The target was a PRC-barrel domain-containing protein from Bacillales, and the sequence used may represent one domain of it.

Target sequence: MRTFSLLKGLPVFELKTGNKAGDICDLSISGTGKVQGLLLRKGALLKKTYIINIEDVASFGWDGVMIEDTSVLQAIPKHEDYTCETHNRLTGKMIMSREGERLGLLEDVYFKEELGTIVGYEMSDGFFSDVLEGKRVIKTDDPPAIGKDAIIVNVK

Starting sequence of the 74-residue minibinder: SIADLSPDELKEALRDYKRWRDSGGSSGGISSAARRVISLRLTDEELAALEEAVENRQPDKVAELNFAAMERNQ

Predicted complex (target, then binder):
């Protein structure tokens, strides 16, 4: 499994050339809680954002993400569901149970690399950083309902 | 949570944590990253598994260990 926080800012390299394709800036996430792809910024002065579908990632490394070549870079879909930080932002969004209990504010997502399945959420309770990193996590086996105002999860 | 630490930050945090633990917790001025490791309340087995995952450059194992420790502690 991986987190958005670990991937944010990682370089993307092409296996065929050894060249750097860009830097990861965000995740694209469906309304059903699946990581569809990685958002990549490429360029020197006027950076352009591309999407790499999760299935087109060759490997997830600690120091970088590998793709075969730049042929897997696609234009961002005109209708993009959610991202962690850029558009339709999920970070800081309220997480609620199906029973209407506020569980916390989203801090990070845990997902499996193979299909982008979100398996967990990391949450905070409020506006202060936890000095001892006492943030909470919830495990998810069911798809969430992600909307404009909240993330609805089924807690075990 | 240690899930956002770089490899170098995590290696240093683990080294600092072990020094702190071996001194009986009396060393002053521990790093923020080492405090994150302390907050996980790792067992000796979990610490060894985390050190191995870092040494073998297995960020998936690090994420799994962090999540499991956080879930256990709540």
């Amino acid at each position: 499994m991986r987190t958005f926080s670990l991937l944010k800012g990682l370089p993307v390299f092409e296996l065929k050339t050894g060249n750097k394709a860009g830097d990861i800036c965000d995740l694209s996430i469906s309304g059903t809680g699946k990581v569809q792809g990685l958002l990549l910024r490429k360029g020197a002065l006027l950076k352009k954002t591309y999407i790499i579908n999760i299935e087109d990632v060759a490997s997830f490394g600690w120091d970088g993400v590998m793709i075969e070549d730049t042929s897997v870079l696609q234009a961002i879909p005109k209708h993009e569901d959610y991202t962690c930080e850029t558009h339709n932002r999920l970070t800081g969004k309220m997480i609620m149970s199906r029973e209407g209990e506020r569980l916390g504010l989203l801090e990070d997502v845990y997902f499996k690399e193979e299909l982008g399945t979100i398996v967990g959420y990391e949450m905070s309770d409020g506006f202060f950083s936890d000095v001892l990193e006492g943030k909470r996590v919830i495990k998810t086996d069911d798809p969430p309902a992600i909307g404009k105002d909240a993330i609805i999860v089924n807690v075990k | 949570s240690i899930a956002d630490l770089s490899p170098d930050e995590l290696k240093e945090a683990l080294r600092d944590y072990k020094r702190w633990r071996d001194s009986g917790g009396s060393s002053g001025g521990i790093s923020s990253a080492a405090r994150r490791v302390i907050s996980l309340r790792l067992t000796d087995e979990e610490l060894a598994a985390l050190e191995e995952a870092v040494e073998n450059r297995q960020p998936d194992k690090v994420a799994e260990l962090n999540f499991a420790a956080m879930e256990r502690n709540q």

The site comprised the target's N-terminal residues, a loop bearing W62 and D63, and a strand surface that included Y110, E122, V137 and K139. Binding was never measured; all structures and effects described here came from a structure prediction model. Each mutant was compared with the parent sequence, meaning the best design up to that point, and all mutations were in the binder.

## Mutant 1: S39->N, E71->G

S39 in helix 2 only grazed target E133, as E71 in helix 4 did target V137 and K139. The mutant's affinity was estimated to be lower than that of the parent sequence. No reliable complex was modelled. Glycine may have destabilized helix 4, although the two mutations were not separated.

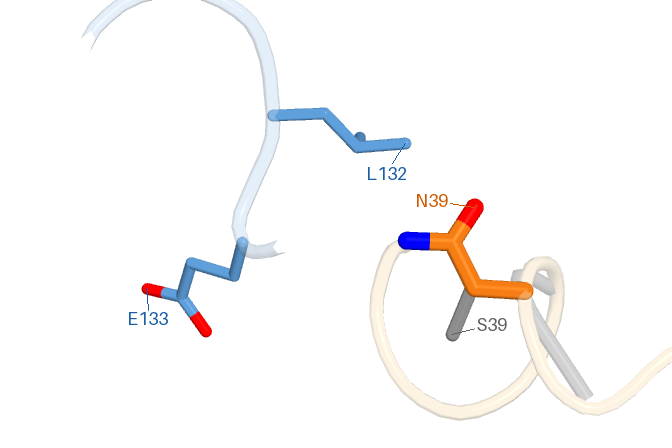
S39->N near target L132 and E133, with the old side chain in gray, the new one in orange and target residues in blue. Dashes in these pictures mark polar contacts in a single prediction; the text follows the consensus of the predictions, so the two can differ.

## Mutant 2: Q74->K

The binder's last residue, Q74, lay against target R136 and V137 and hydrogen-bonded to the V137 backbone. Given Q74->K, the model expected diminished binding. It could not place the mutant with confidence. Lysine may have been a poor substitute for the hydrogen-bonding amide, or may have been repelled by target K135 and R136.

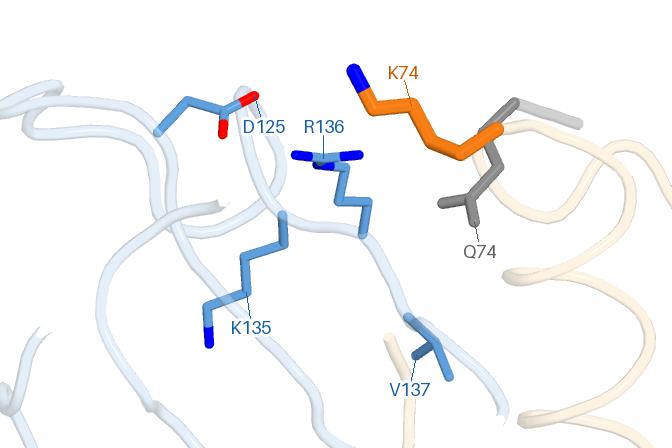
Q74->K with target D125, K135, R136 and V137.

## Mutant 3: Q58->R

Q58, in the loop before helix 4, made marginal contact with target W62. The Q58->R mutant was predicted to be a better binder than the parent sequence, and the mutation was carried forward. Arginine's contact was equally marginal, so the contacts did not explain the gain.

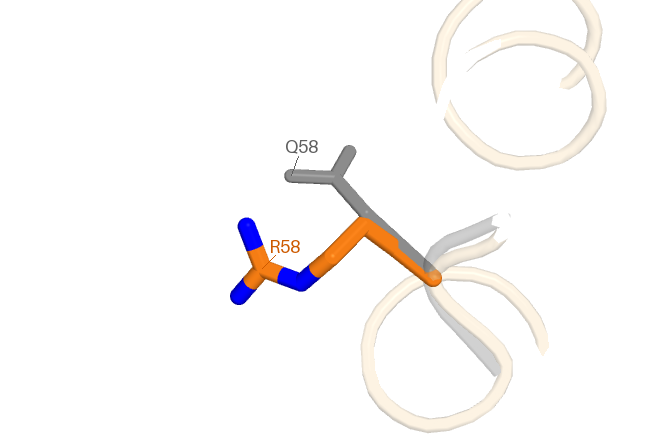
Q58->R, with no target residue near enough to be drawn.

## Mutant 4: A3->F, E12->A

A3, in the binder's N-terminal loop, rested on target Y110, while E12 in helix 1 had no persistent target contact. Estimated affinity was higher than that of the parent sequence, and both mutations were kept. F3 reached target T3, S5 and L6 as well as Y110, although binder S1 lost its hydrogen bond to target E122 and binder D4 left target S5. The broader packing of the ring plausibly outweighed these losses, but E12->A may also have contributed.

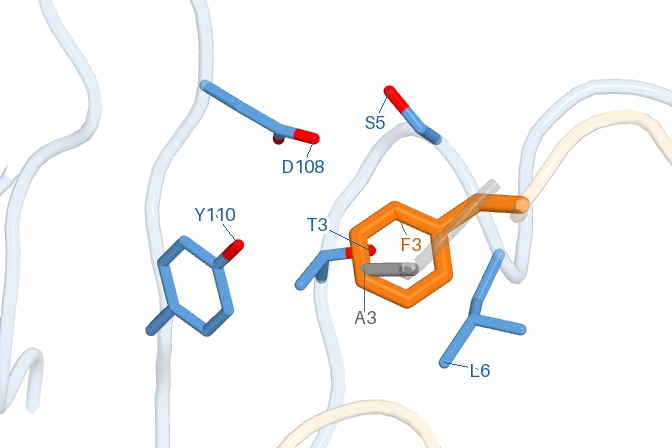
A3->F with target T3, S5, L6, D108 and Y110.

## Mutant 5: S6->V, S39->M, E71->L

Neither S6 in the N-terminal loop nor S39 in helix 2 consistently touched the target, whereas E71 lay against target V137. With these mutations, the model expected essentially unaltered binding, and the parent sequence was retained. M39 met target E133, and L71 covered target V137 and K139. Binder R36 and F67 also gained contacts with target L132 and M1, respectively. Additional contacts thus brought no clear predicted benefit.

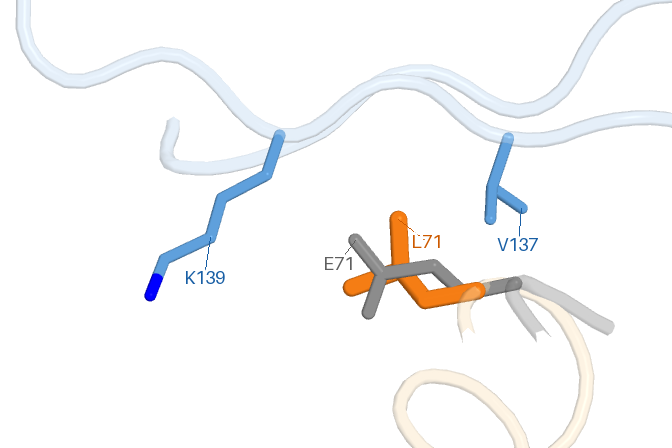
E71->L with target V137 and K139.

## Mutant 6: R35->Y, V54->W

R35 in helix 2 had no stable target contact, and V54 in helix 3 only brushed target W62. The mutant was modelled as a much worse binder than the parent sequence. Y35 reached target V131, and binder W54 and R57 packed against target W62. However, binder F3, P7 and P59 lost their respective contacts with target Y110, W62 and L6. The bulky tryptophan may have displaced its neighbors, though its effect was not isolated.

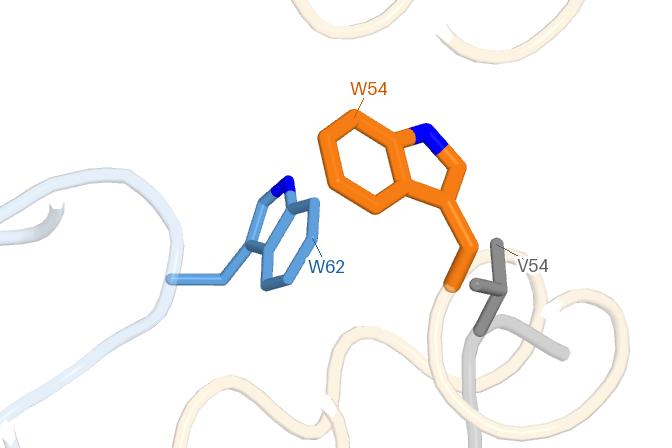
V54->W with target W62.

## Mutant 7: M70->L

M70 in helix 4 packed against target E122, K135 and V137. The M70->L mutant's affinity was estimated to exceed that of the parent sequence, which it replaced. Leucine contacted target E122 and V137 and added no new partner. Its compact, less flexible side chain may have fitted this strand surface at a lower entropic cost.

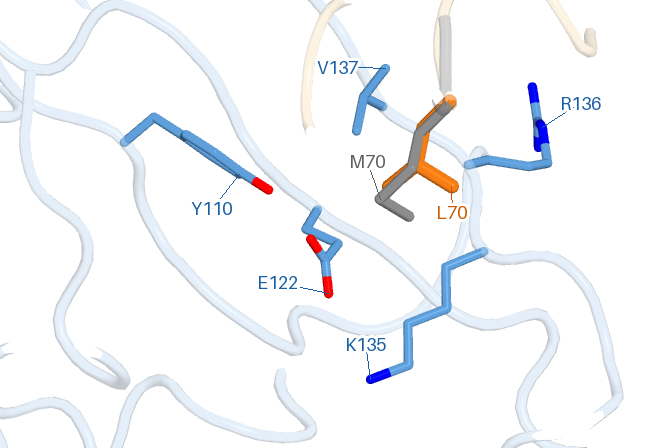
M70->L with target Y110, E122, K135, R136 and V137.

## Mutant 8: L10->F

L10 in helix 1 lay against target W62. Given L10->F, the model expected weaker binding, and leucine was retained. Phenylalanine touched the same residue, so the contacts offered no explanation. The ring may have fitted less well among the binder side chains surrounding that tryptophan.

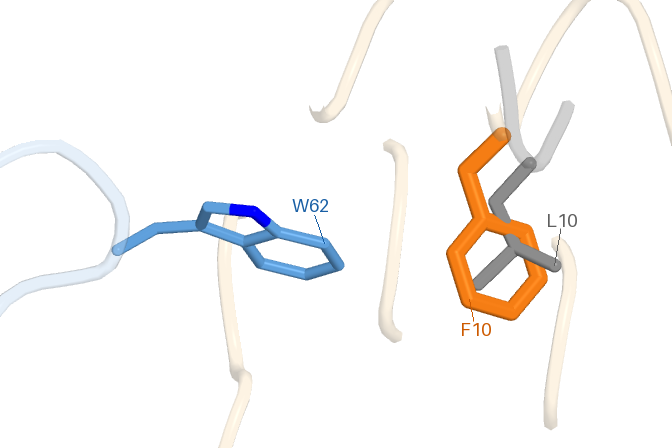
L10->F with target W62.

## Mutant 9: L47->I, V54->A, N66->H

In helix 3, L47 had no persistent target contact and V54 grazed target W62; in helix 4, N66 hydrogen-bonded to target Y110. The mutant was computed to be a better binder than the parent sequence, and all three mutations were carried forward. Each new residue behaved like its predecessor, with H66 preserving the hydrogen bond. Elsewhere, binder L5 gained a backbone hydrogen bond to target W62, while binder F3 left target Y110. The binder may have settled more favorably around the tryptophan, but no single mutation could be credited.

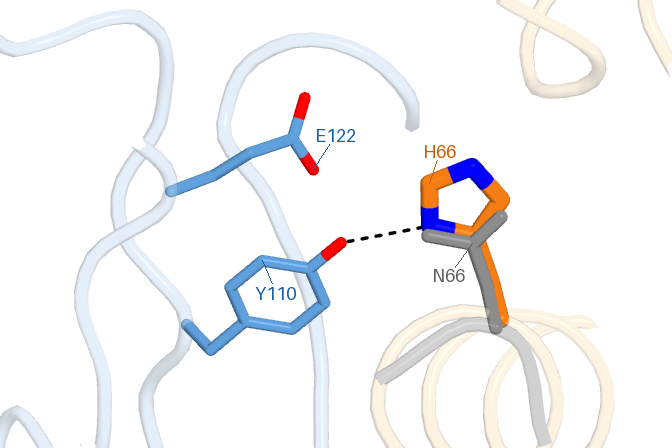
N66->H with target Y110 and E122.

## Mutant 10: S39->M, P59->L

S39 lightly touched target V131 and G134, and P59, at the start of helix 4, packed against target L6 and W62. The mutant's estimated affinity was far below that of the parent sequence. M39 met target L132 and L59 kept both of proline's partners, so the contacts did not account for the drop. Because S39->M had appeared in mutant 5 without a net penalty, the likelier cause was removal of a rigid proline suited to starting a helix.

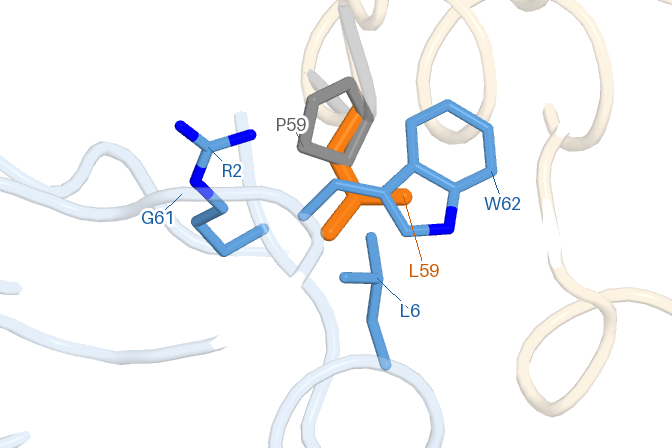
P59->L with target R2, L6, G61 and W62.

## Mutant 11: F3->S, H66->F

F3 covered target T3, S5 and L6, and H66 hydrogen-bonded to target Y110. With both replaced, the model expected greatly diminished binding. S3 touched target T3 and L6 and hydrogen-bonded to T3 and D108, while binder S1 gained hydrogen bonds to target S5 and D108. F66 scarcely reached target Y110, and the bond from binder L5 to target W62 disappeared. The new polar contacts apparently could not compensate for the lost ring packing and hydrogen bonds.

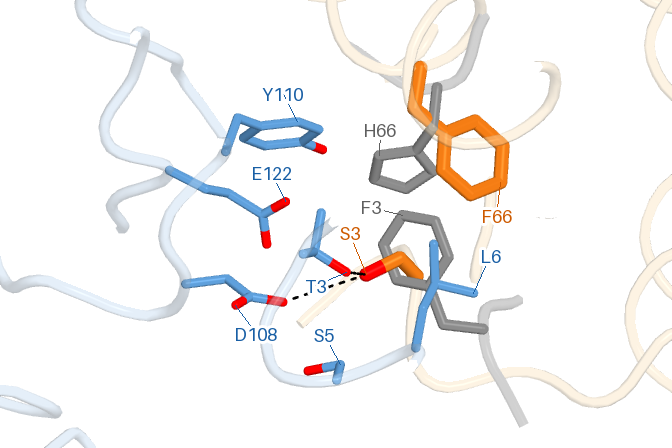
F3->S and H66->F with target T3, S5, L6, D108, Y110 and E122.

## Mutant 12: F3->Y, F67->I

F3 lay on target T3, S5 and L6, while F67 in helix 4 sat among target Y110, G120, V137 and K139. The mutant was predicted to be a worse binder than the parent sequence. Y3 kept its partners and added a hydrogen bond to target Y110, whereas I67 lost target G120. Isoleucine was perhaps too short to fill the space above that glycine, although a cost from the tyrosine could not be excluded.

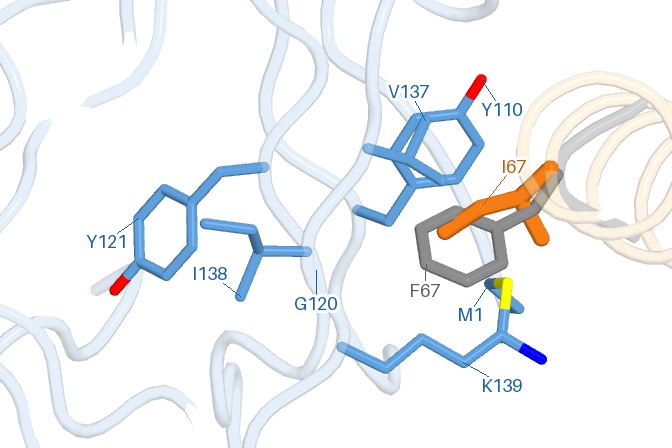
F67->I with target residues including Y110, G120, V137 and K139.

## Mutant 13: L10->R, F67->R

L10 by now only brushed target W62, and F67 packed against target Y110, G120, V137 and K139. The mutant's affinity was estimated to be much lower than that of the parent sequence. No dependable binding mode emerged. Placing charge at two hydrophobic positions, one beside target K139, probably disrupted the interface or the binder's fold.

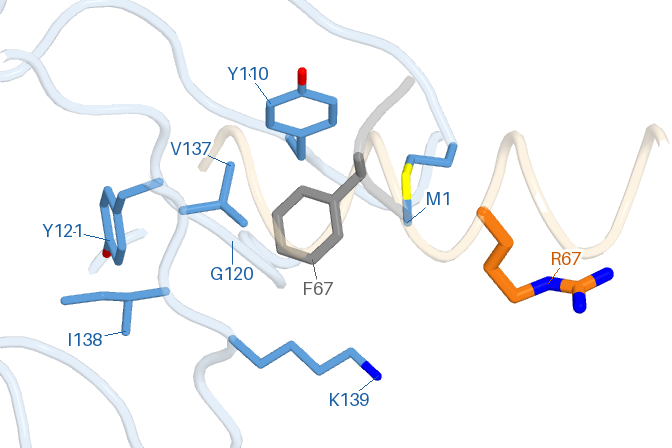
F67->R, with the mutant laid onto the pose of the parent sequence, near target residues including Y110, G120, V137 and K139.

## Mutant 14: L10->G

L10, with its light contact to target W62, was next mutated alone. Given L10->G, the model expected sharply reduced binding. G10 had no lasting target contact, binder F3 lost target T3 and S5, and binder L5 lost its bond to target W62, although binder R57 gained contact there. Leucine probably supported helix 1 and the preceding loop, a role that flexible glycine could not fill.

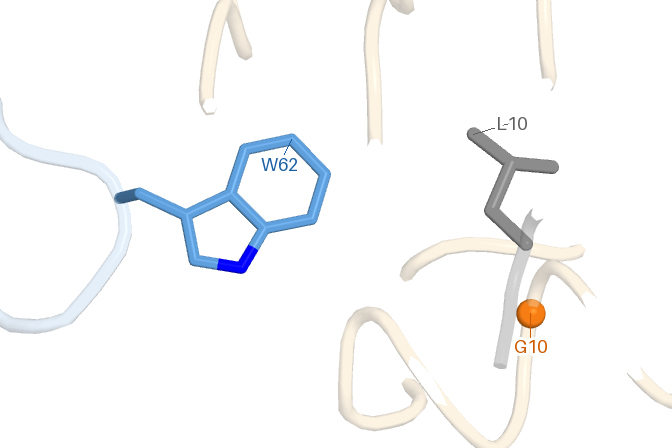
L10->G with target W62.

## Mutant 15: K18->W, D44->P, H66->F

K18 in helix 1 and D44 in helix 3 made no regular target contact, while H66 hydrogen-bonded to target Y110. The mutant was modelled as a far worse binder than the parent sequence. W18 and P44 remained off the interface, and F66 only grazed target Y110. Binder S1 gained a hydrogen bond to target S5, but binder L5 lost its bond to target W62 and binder P59 left target L6. Together with mutant 11, this suggested a need for hydrogen bonding at position 66, though H66->F was never tested alone.

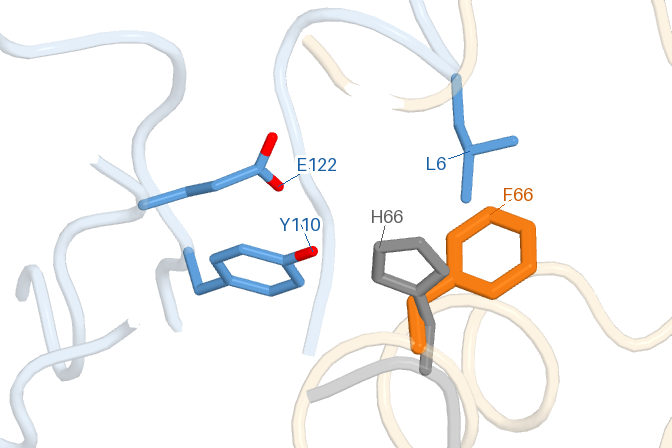
H66->F with target L6, Y110 and E122.

## Mutant 16: L70->F

In the parent sequence at this stage, L70 contacted target E122, K135 and V137. The L70->F mutant's affinity was estimated to be far lower. F70 kept those partners, and binder F3 and F67 gained target Y110 and M1, respectively, but the salt bridge between binder E71 and target K139 broke. The larger ring may have shifted helix 4 on the strands.

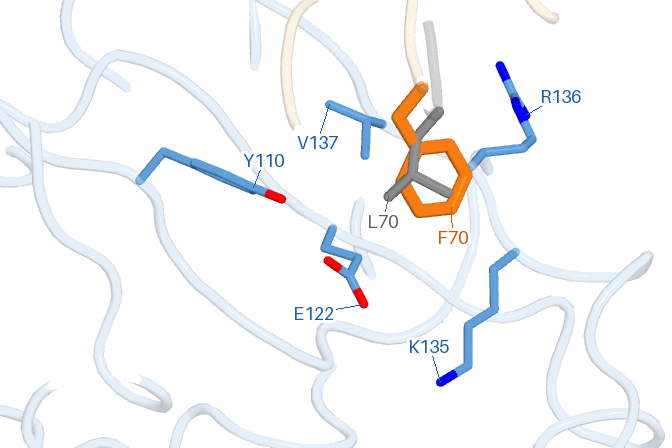
L70->F with target Y110, E122, K135, R136 and V137.

## Final design and interface preferences

Mutant 9 was the best design overall, with a confidently modelled interface and far better predicted binding than the starting design. It carried A3->F, E12->A, L47->I, V54->A, Q58->R, N66->H and M70->L.

Final sequence: SIFDLSPDELKAALRDYKRWRDSGGSSGGISSAARRVISLRLTDEEIAALEEAAENRRPDKVAELHFAALERNQ

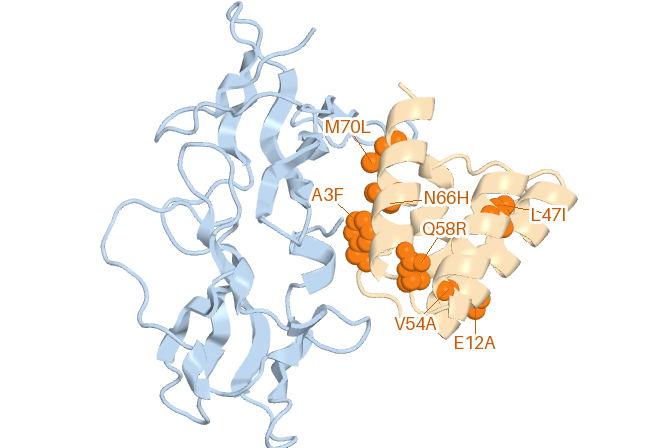
The final complex, with the target in pale blue, the binder in pale orange and side chains that differ from the start as orange spheres.

The predictions favored a binder that laid helix 4 across the target's strands. This called for a hydrogen-bonding side chain at position 66 facing target Y110, phenylalanine at 67 over target G120, and leucine rather than methionine or phenylalanine at 70. Binder E71 paired with target K139, and glutamine at 74, preferred to lysine, bonded to the backbone of target V137.

Around target W62, the favored arrangement combined the binder's L5 backbone with compact nonpolar side chains at P7, P59 and V62, apparently supported by L10. Nearby, binder R57 formed a salt bridge with target D63, and arginine was preferred to glutamine at 58 despite little contact. At the target's N-terminus, binder F3 covered T3, S5 and L6, while binder A63 and E64 rested on M1.

The predictions argued against glycine or phenylalanine at binder position 10 and an aromatic ring at 70. Less directly, because these came with other mutations, they disfavored serine at 3, bulk at 54, loss of proline at 59, phenylalanine at 66, isoleucine at 67, arginine at 10 or 67, and glycine at 71. Side-chain fit and preservation of existing interactions appeared to matter more than the addition of contacts.